Target, an Imm63 family immunity protein: MDKESLESIKKVVDHYAKLINVHTYHLTYGFSKDFAIPHIEVDETGYHYAIVERGVELKRLTTTDLNELLFAIFDGITYETALKYEVENRVENQDSRIISFKKQEELLGVINEKWRMKQELYHKEILKRSPYKRRTGNEGIS

Starting nanobody binder, numbered sequentially along its chain: EVQLVESGGGVVQPGGSLRLSCVASRIPFAFLSYAWYRQTPGNQRDWLATILRGGDTAYADSVKGRFTVSRDNAKNTVYLQMNSLRPEDTALYYCRDEYYGYWGQGTLVTVSS

Predicted starting complex, target first:
């Protein structure tokens, strides 16, 4: 089975990025920029999503499933975008994740509803262990 | 187990400076954003500053211009530089990862004349 080329992957990523009105300036193809900037590799073992900082590989996802690669890419992009959105729209004395989780889920849903649902379930699992800190305007008790 | 450990608190006179550190372990530090909060007795924890994964920062109005948040991903450490301290800055200071929601145990800052 033929794997998608880096050029083809870049075109798909650029298309999805336009749908959610984000830039992908900090994603590179075939090489690392270091500085915890993600990059994409393709070789005989599959697709790779990798992050390097100060010469140390912090993360590597290897997959033969293009959808899994694309989800990893947009999980990162939408997370960073949602964090910036939350900061710009911060509600004082509110758990930041109320806005950021919702925003990330919405952005993913613009691209792929299954991605939104997957991330929503993951966020719910996080919240079971660590409920929102400002549930009733009092202590962050679950 | 995930740990966030704050340090650098202490007693300082008004107008003074302190630098707080928050060292994280067993958490994917470089991929997360972090925030500093403070708490006075009988009150909820107030947000002070956030540093995003990419280095962008944001501040509460009460500390803007006096406090600076920074991070060193190689050391898994977040810093809070506090300048021009005031008695109302007296509080227990916490760092928090803004995704999984882990808190440190806090470090006490006392600003007294």
């Amino acid at each position: 089975m033929d794997k998608e080329s880096l050029e083809s992957i870049k075109k798909v990523v650029d298309h999805y990025a336009k749908l959610i009105n984000v830039h992908t300036y900090h994603l590179t193809y075939g090489f690392s920029k270091d500085f915890a900037i993600p990059h994409i590799e393709v070789d005989e073992t599959g697709y790779h999503y990798a992050i390097v900082e100060r010469g140390v590989e912090l993360k590597r996802l290897t997959t033969t499933d293009l959808n899994e690669l694309l989800f990893a890419i947009f999980d990162g992009i939408t997370y960073e975008t949602a964090l910036k959105y939350e900061v710009e729209n911060r509600v004082e004395n509110q758990d930041s994740r109320i806005i950021s989780f919702k925003k990330q889920e919405e952005l993913l849903g613009v691209i792929n509803e299954k991605w939104r649902m997957k991330q929503e379930l993951y966020h719910k699992e996080i919240l079971k262990r660590s409920p929102y800190k400002r549930r009733t305007g009092n202590e962050g008790i679950s | 187990e995930v740990q966030l450990v704050e340090s650098g608190g202490g007693v300082v006179q008004p107008g003074g400076s302190l630098r707080l550190s928050c060292v994280a372990s067993r958490i994917p530090f470089a991929f997360l954003s972090y925030a500093w909060y403070r708490q006075t007795p009988g009150n909820q924890r107030d947000w002070l500053a956030t540093i995003l994964r990419g280095g962008d920062t944001a501040y509460a109005d009460s500390v803007k211009g006096r406090f600076t948040v920074s991070r060193d991903n190689a050391k898994n450490t977040v810093y809070l530089q506090m300048n021009s301290l005031r008695p109302e800055d007296t509080a227990l200071y916490y760092c928090r990862d803004e995704y999984y929601g882990y808190w440190g145990q806090g470090t006490l800052v006392t600003v007294s004349s």

All structures and binding outcomes here are computed predictions, not measurements.

## Design 1: A30V and F31L

Problem: In the binder's CDR1 loop, A30 grazes target L58, while F31 rests against target I51 and K59. Do A30V and F31L damage the interface?

Solution: No, they are predicted to benefit binding, and this design becomes the reference for further changes. V30 meets target I51 and L58, while L31 keeps only K59. Valine may fill out this greasy strand surface, though neither change is tested alone.

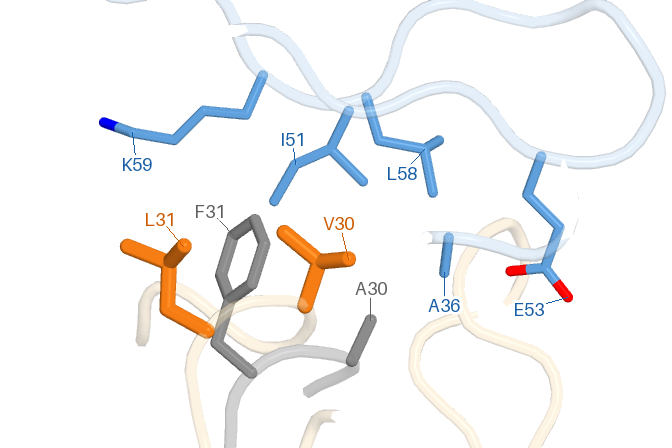
A30V and F31L near target I51, L58 and K59, with old side chains gray, new ones orange and target residues blue. Dashes in these pictures mark polar contacts in a single prediction; the description keeps to bonds found in a majority of the models.

## Design 2: S33A and D56Y

Problem: Binder S33 in CDR1 makes a backbone hydrogen bond with target Y79, and D56 in CDR2 has no steady partner. Do S33A and D56Y reduce affinity?

Solution: No, predicted affinity increases, and both changes join the reference. A33 touches target L83, and Y56 lies against target K84. Added nonpolar contact along this helix may explain the gain, since lysine's long stem can support a ring.

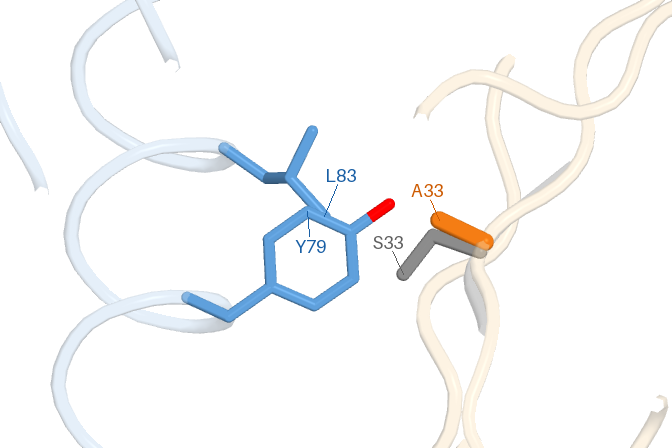
S33A beside target Y79 and L83.

## Design 3: R96F and Y100F

Problem: In CDR3, binder R96 forms a salt bridge with target D95 and a hydrogen bond with target S96. Binder Y100 hydrogen-bonds to target Y122. Would dropping R96F and Y100F mean missing a better binder?

Solution: No, drop them; predicted binding declines. F96 only brushes target S96, and F100 keeps its backbone bonds and contact with target I126 but loses the Y122 bond. Phenylalanine probably cannot make up for the lost polar links.

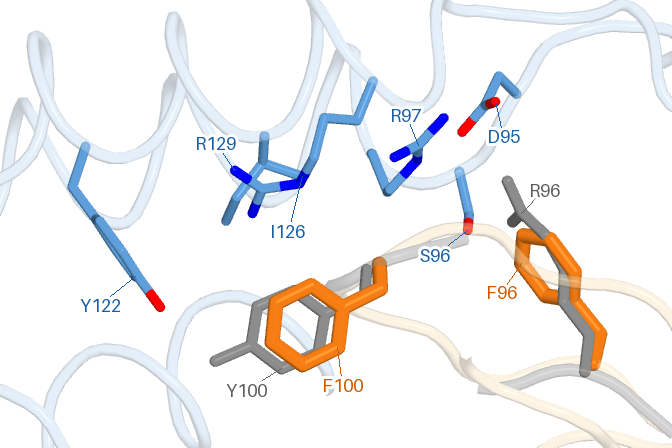
R96F and Y100F among target D95, S96, R97 and Y122.

## Design 4: L31F and T50I

Problem: Binder L31 leans on target K59, and T50 in CDR2 skims target V87 and R90. Do L31F and T50I damage the interface?

Solution: No, binding is predicted to hold, and the reference stays. F31 regains target I51 and I50 meets target V87, but binder E98 loses its salt bridge to target R90. Gains and losses may cancel.

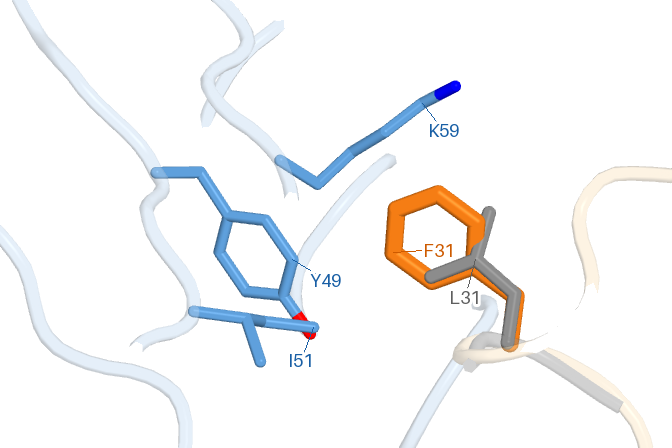
L31F beside target Y49, I51 and K59.

## Design 5: L31W and Y99F

Problem: Binder L31 touches target K59. In CDR3, Y99 nestles among target Y79, F101, Y122, H123 and I126, hydrogen-bonding to Q119 and H123. Do L31W and Y99F reduce affinity?

Solution: Yes, modelled affinity decreases, so neither is kept. W31 adds contact with target Y49 and I51. F99 preserves the ring contacts but loses both side-chain hydrogen bonds. The missing hydroxyl is a plausible cause, although tryptophan's bulk may contribute.

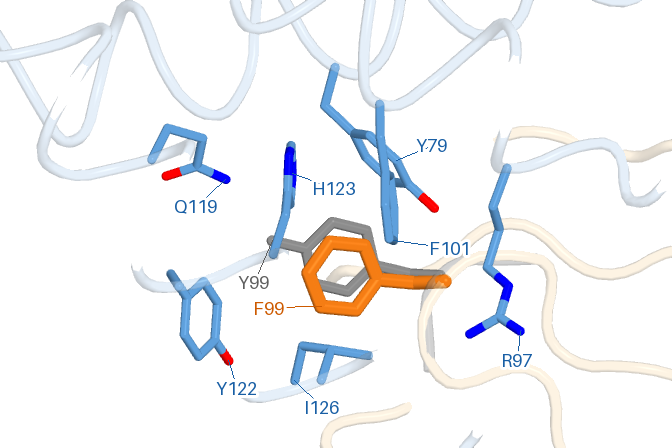
Y99F among target Y79, F101, Q119 and H123.

## Design 6: L52Y and R96N

Problem: Binder L52 in CDR2 sits against target E80, L83 and K84, while binder R96 pairs with target D95. Would leaving out L52Y and R96N mean missing a better binder?

Solution: No, leave them out; computed binding weakens. Y52 loses target L83, and N96 finds no lasting partner. Asparagine is probably too short, and lacks the charge, to stand in for arginine.

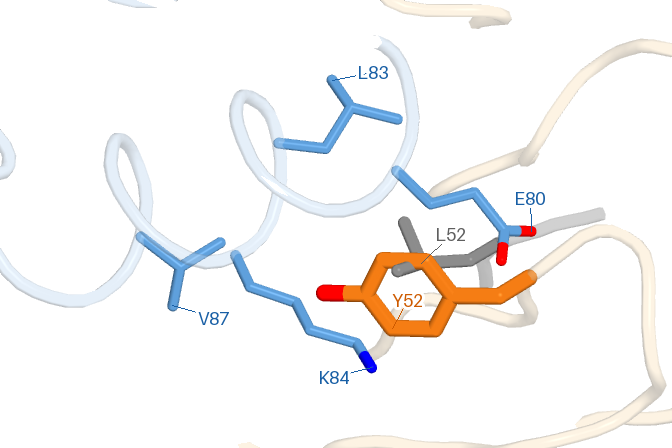
L52Y beside target E80, L83 and K84.

## Design 7: L32N and R53W

Problem: Binder L32 in CDR1 grazes target Y79, and R53 in CDR2 hydrogen-bonds to target Y49 and E80. Do L32N and R53W damage the interface?

Solution: Yes, binding is expected to suffer, and the reference stands. N32 still grazes Y79, while W53 trades those bonds for contact with target I51. Binder L31, L52 and Y99 each lose a contact too. Tryptophan may fit this polar spot poorly, but its effect is not isolated.

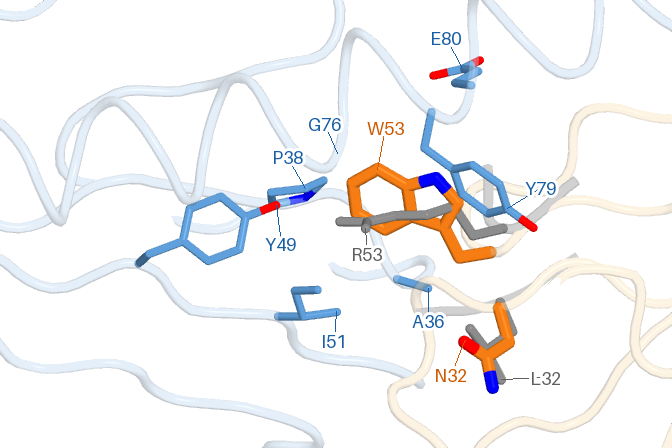
L32N and R53W near target Y49, I51, Y79 and E80.

## Design 8: G54R and Y102P

Problem: Binder G54 in CDR2 and Y102 in CDR3 only brush target E80 and R129, respectively. Do G54R and Y102P reduce affinity?

Solution: Yes, predicted affinity falls, and both are discarded. The new arginine meets target H26 and forms a salt bridge with E80, while P102 skims target S130. These contacts do not explain the decline; proline may strain the loop.

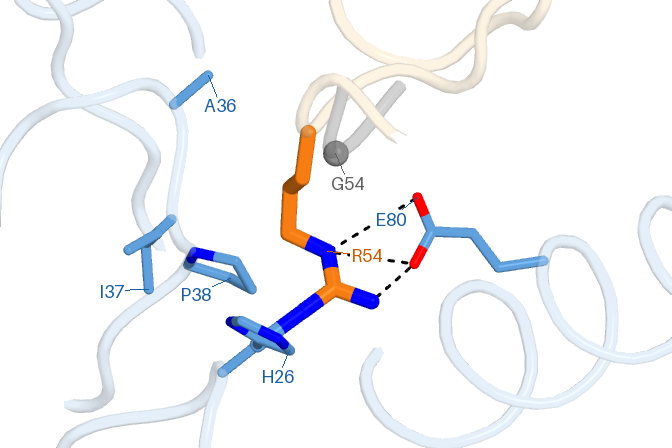
G54R near target H26 and E80.

## Design 9: G54S and E98L

Problem: Binder G54 grazes target E80. In CDR3, E98 forms a salt bridge with target R90 and a hydrogen bond with target S96. Would dropping G54S and E98L mean missing a better binder?

Solution: Yes, keep them; predicted binding improves, making this the reference. S54 hydrogen-bonds to target E80, L98 rests on target L83, and binder L32 and A33 settle against target Y79. A small hydrogen-bond donor and extra nonpolar contact together appear to outweigh the lost links.

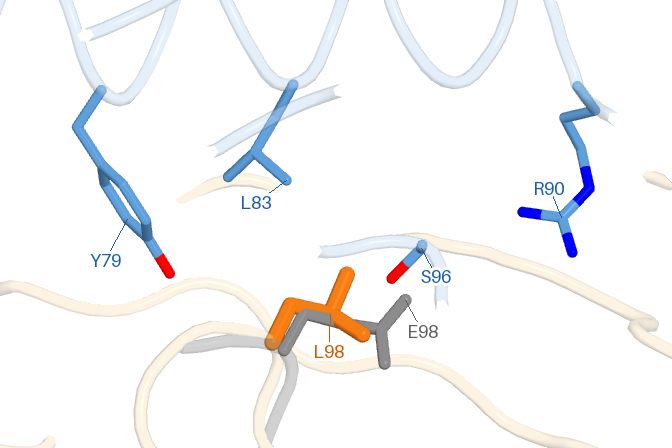
E98L among target Y79, L83, R90 and S96.

## Design 10: L32V and L52F

Problem: Binder L32 now lies against target Y79, and L52 against target E80, L83 and K84. Do L32V and L52F damage the interface?

Solution: No, modelled binding holds, and the reference is unchanged. The shorter V32 hardly reaches Y79, while F52 keeps all three partners. Phenylalanine seems able to do leucine's job on this helix.

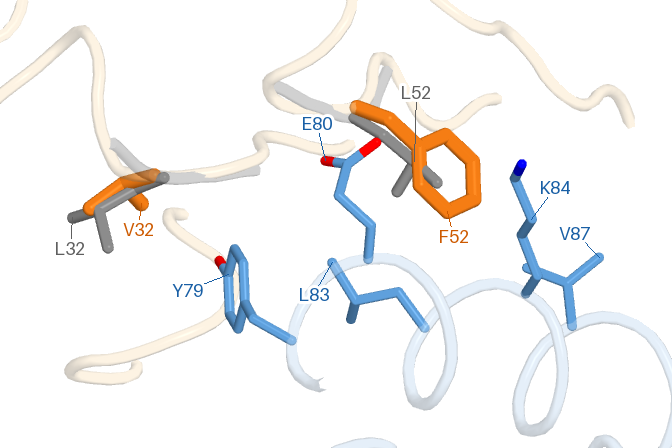
L32V and L52F along target Y79, E80, L83 and K84.

## Design 11: Y56F and Y102F

Problem: Binder Y56 rests on target K84, and Y102 skims target R129. Do Y56F and Y102F reduce affinity?

Solution: No, predicted affinity seems steady, and the reference stays. F56 still covers K84, and F102 just brushes target R134. Neither hydroxyl appears to contribute much.

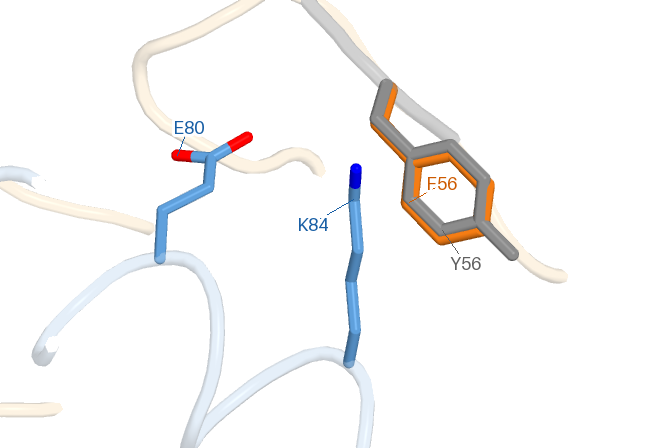
Y56F beside target E80 and K84.

## Design 12: A33Y and Y99L

Problem: Binder A33 touches target Y79. Binder Y99 contacts target Y79, F101, H123 and I126 and hydrogen-bonds to Q119. Would skipping A33Y and Y99L mean missing a better binder?

Solution: No, skip them; computed binding declines. Y33 gains target E80 and L83, but L99 loses target H123 and Q119, and binder V30, L32 and R53 each lose a contact. Leucine may underfill its pocket, and the larger Y33 may displace its neighbours.

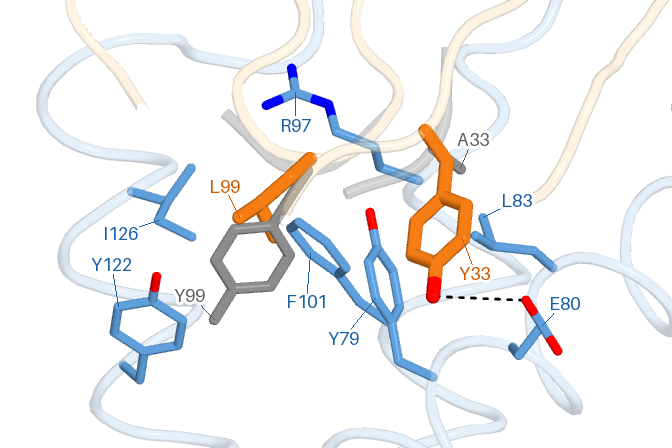
A33Y and Y99L among target Y79, E80, L83, F101 and I126.

## Design 13: L31Y and S54D

Problem: Binder L31 touches target K59, and S54 hydrogen-bonds to target E80. Do L31Y and S54D damage the interface?

Solution: Yes, binding is predicted to suffer, so neither carries forward. Y31 adds target I51. D54 forms a salt bridge with target K84 but also sits against the negatively charged E80. Repulsion is a likely cost, though Y31 may share the blame.

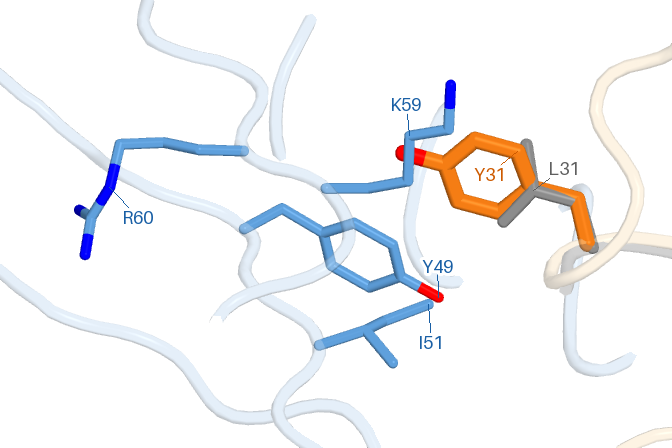
L31Y near target Y49, I51 and K59.

## Design 14: L32I and Y56K

Problem: Binder L32 leans on target Y79, and Y56 on target K84. Do L32I and Y56K reduce affinity?

Solution: No, computed affinity is about the same, and the reference remains. I32 only grazes Y79, and K56 puts a positive charge near K84. The contacts do not explain this tolerance, though flexible lysines may bend apart.

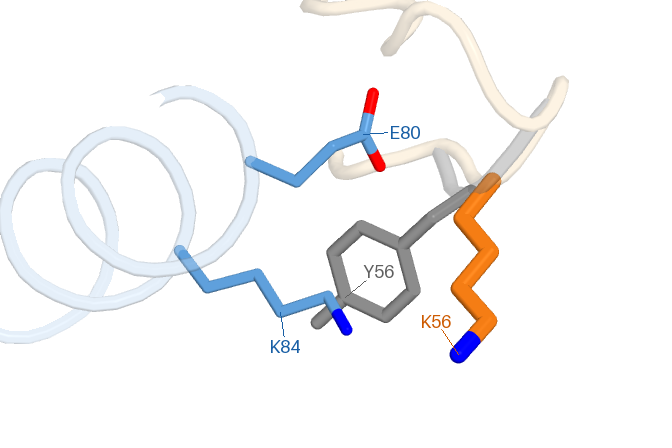
Y56K beside target E80 and K84.

## Design 15: L31G and Y102D

Problem: Binder L31 rests against target K59, and Y102 brushes target R129. Would dropping L31G and Y102D mean missing a better binder?

Solution: No, drop them; predicted binding declines. G31 loses K59, D102 has no steady partner, and binder L32 loses its hold on target Y79. Glycine may loosen CDR1 as well as removing contact, although D102 could also matter.

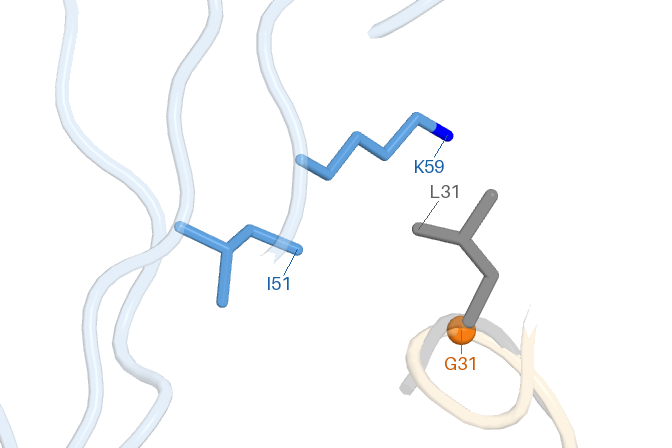
L31G near target I51 and K59.

## What the predictions favor

The best is design 9, predicted to bind far better than the start with A30V, F31L, S33A, G54S, D56Y and E98L: EVQLVESGGGVVQPGGSLRLSCVASRIPFVLLAYAWYRQTPGNQRDWLATILRSGYTAYADSVKGRFTVSRDNAKNTVYLQMNSLRPEDTALYYCRDLYYGYWGQGTLVTVSS

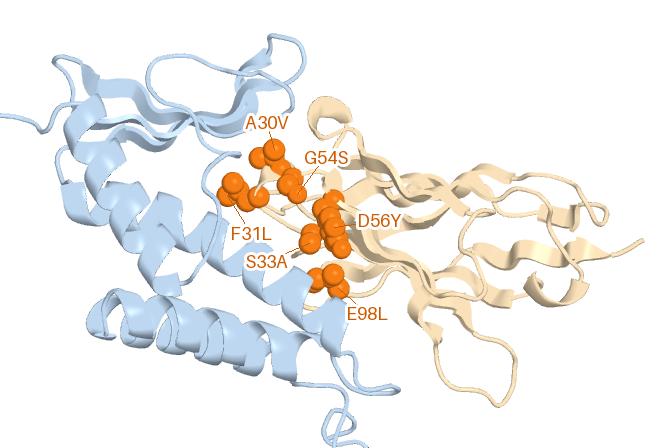
The final complex, with the target pale blue, the binder pale orange and the changed side chains as orange spheres.

The predictions favor modest nonpolar side chains on the binder: V30 and L31 against the target strands at I51, L58 and K59, and L32, A33, L52 and L98 along the target helix at Y79 and L83. Phenylalanine appears acceptable at binder positions 31 and 52, and position 56 tolerates tyrosine, phenylalanine or lysine.

They also favor specific polar partners: binder R53 with target Y49, a small neutral donor at binder 54 with target E80, and binder R96 with target D95. Binder Y99 offers both a ring for the pocket around target F101 and a hydroxyl for Q119, while binder Y100 makes backbone bonds with target R97 and S130.

Designs fare worse in the predictions when they remove those partners, put an acid at binder 54, enlarge 33, strip 31 to glycine, or place proline or aspartate at 102. Because every change comes paired with another, each single-position preference remains an inference.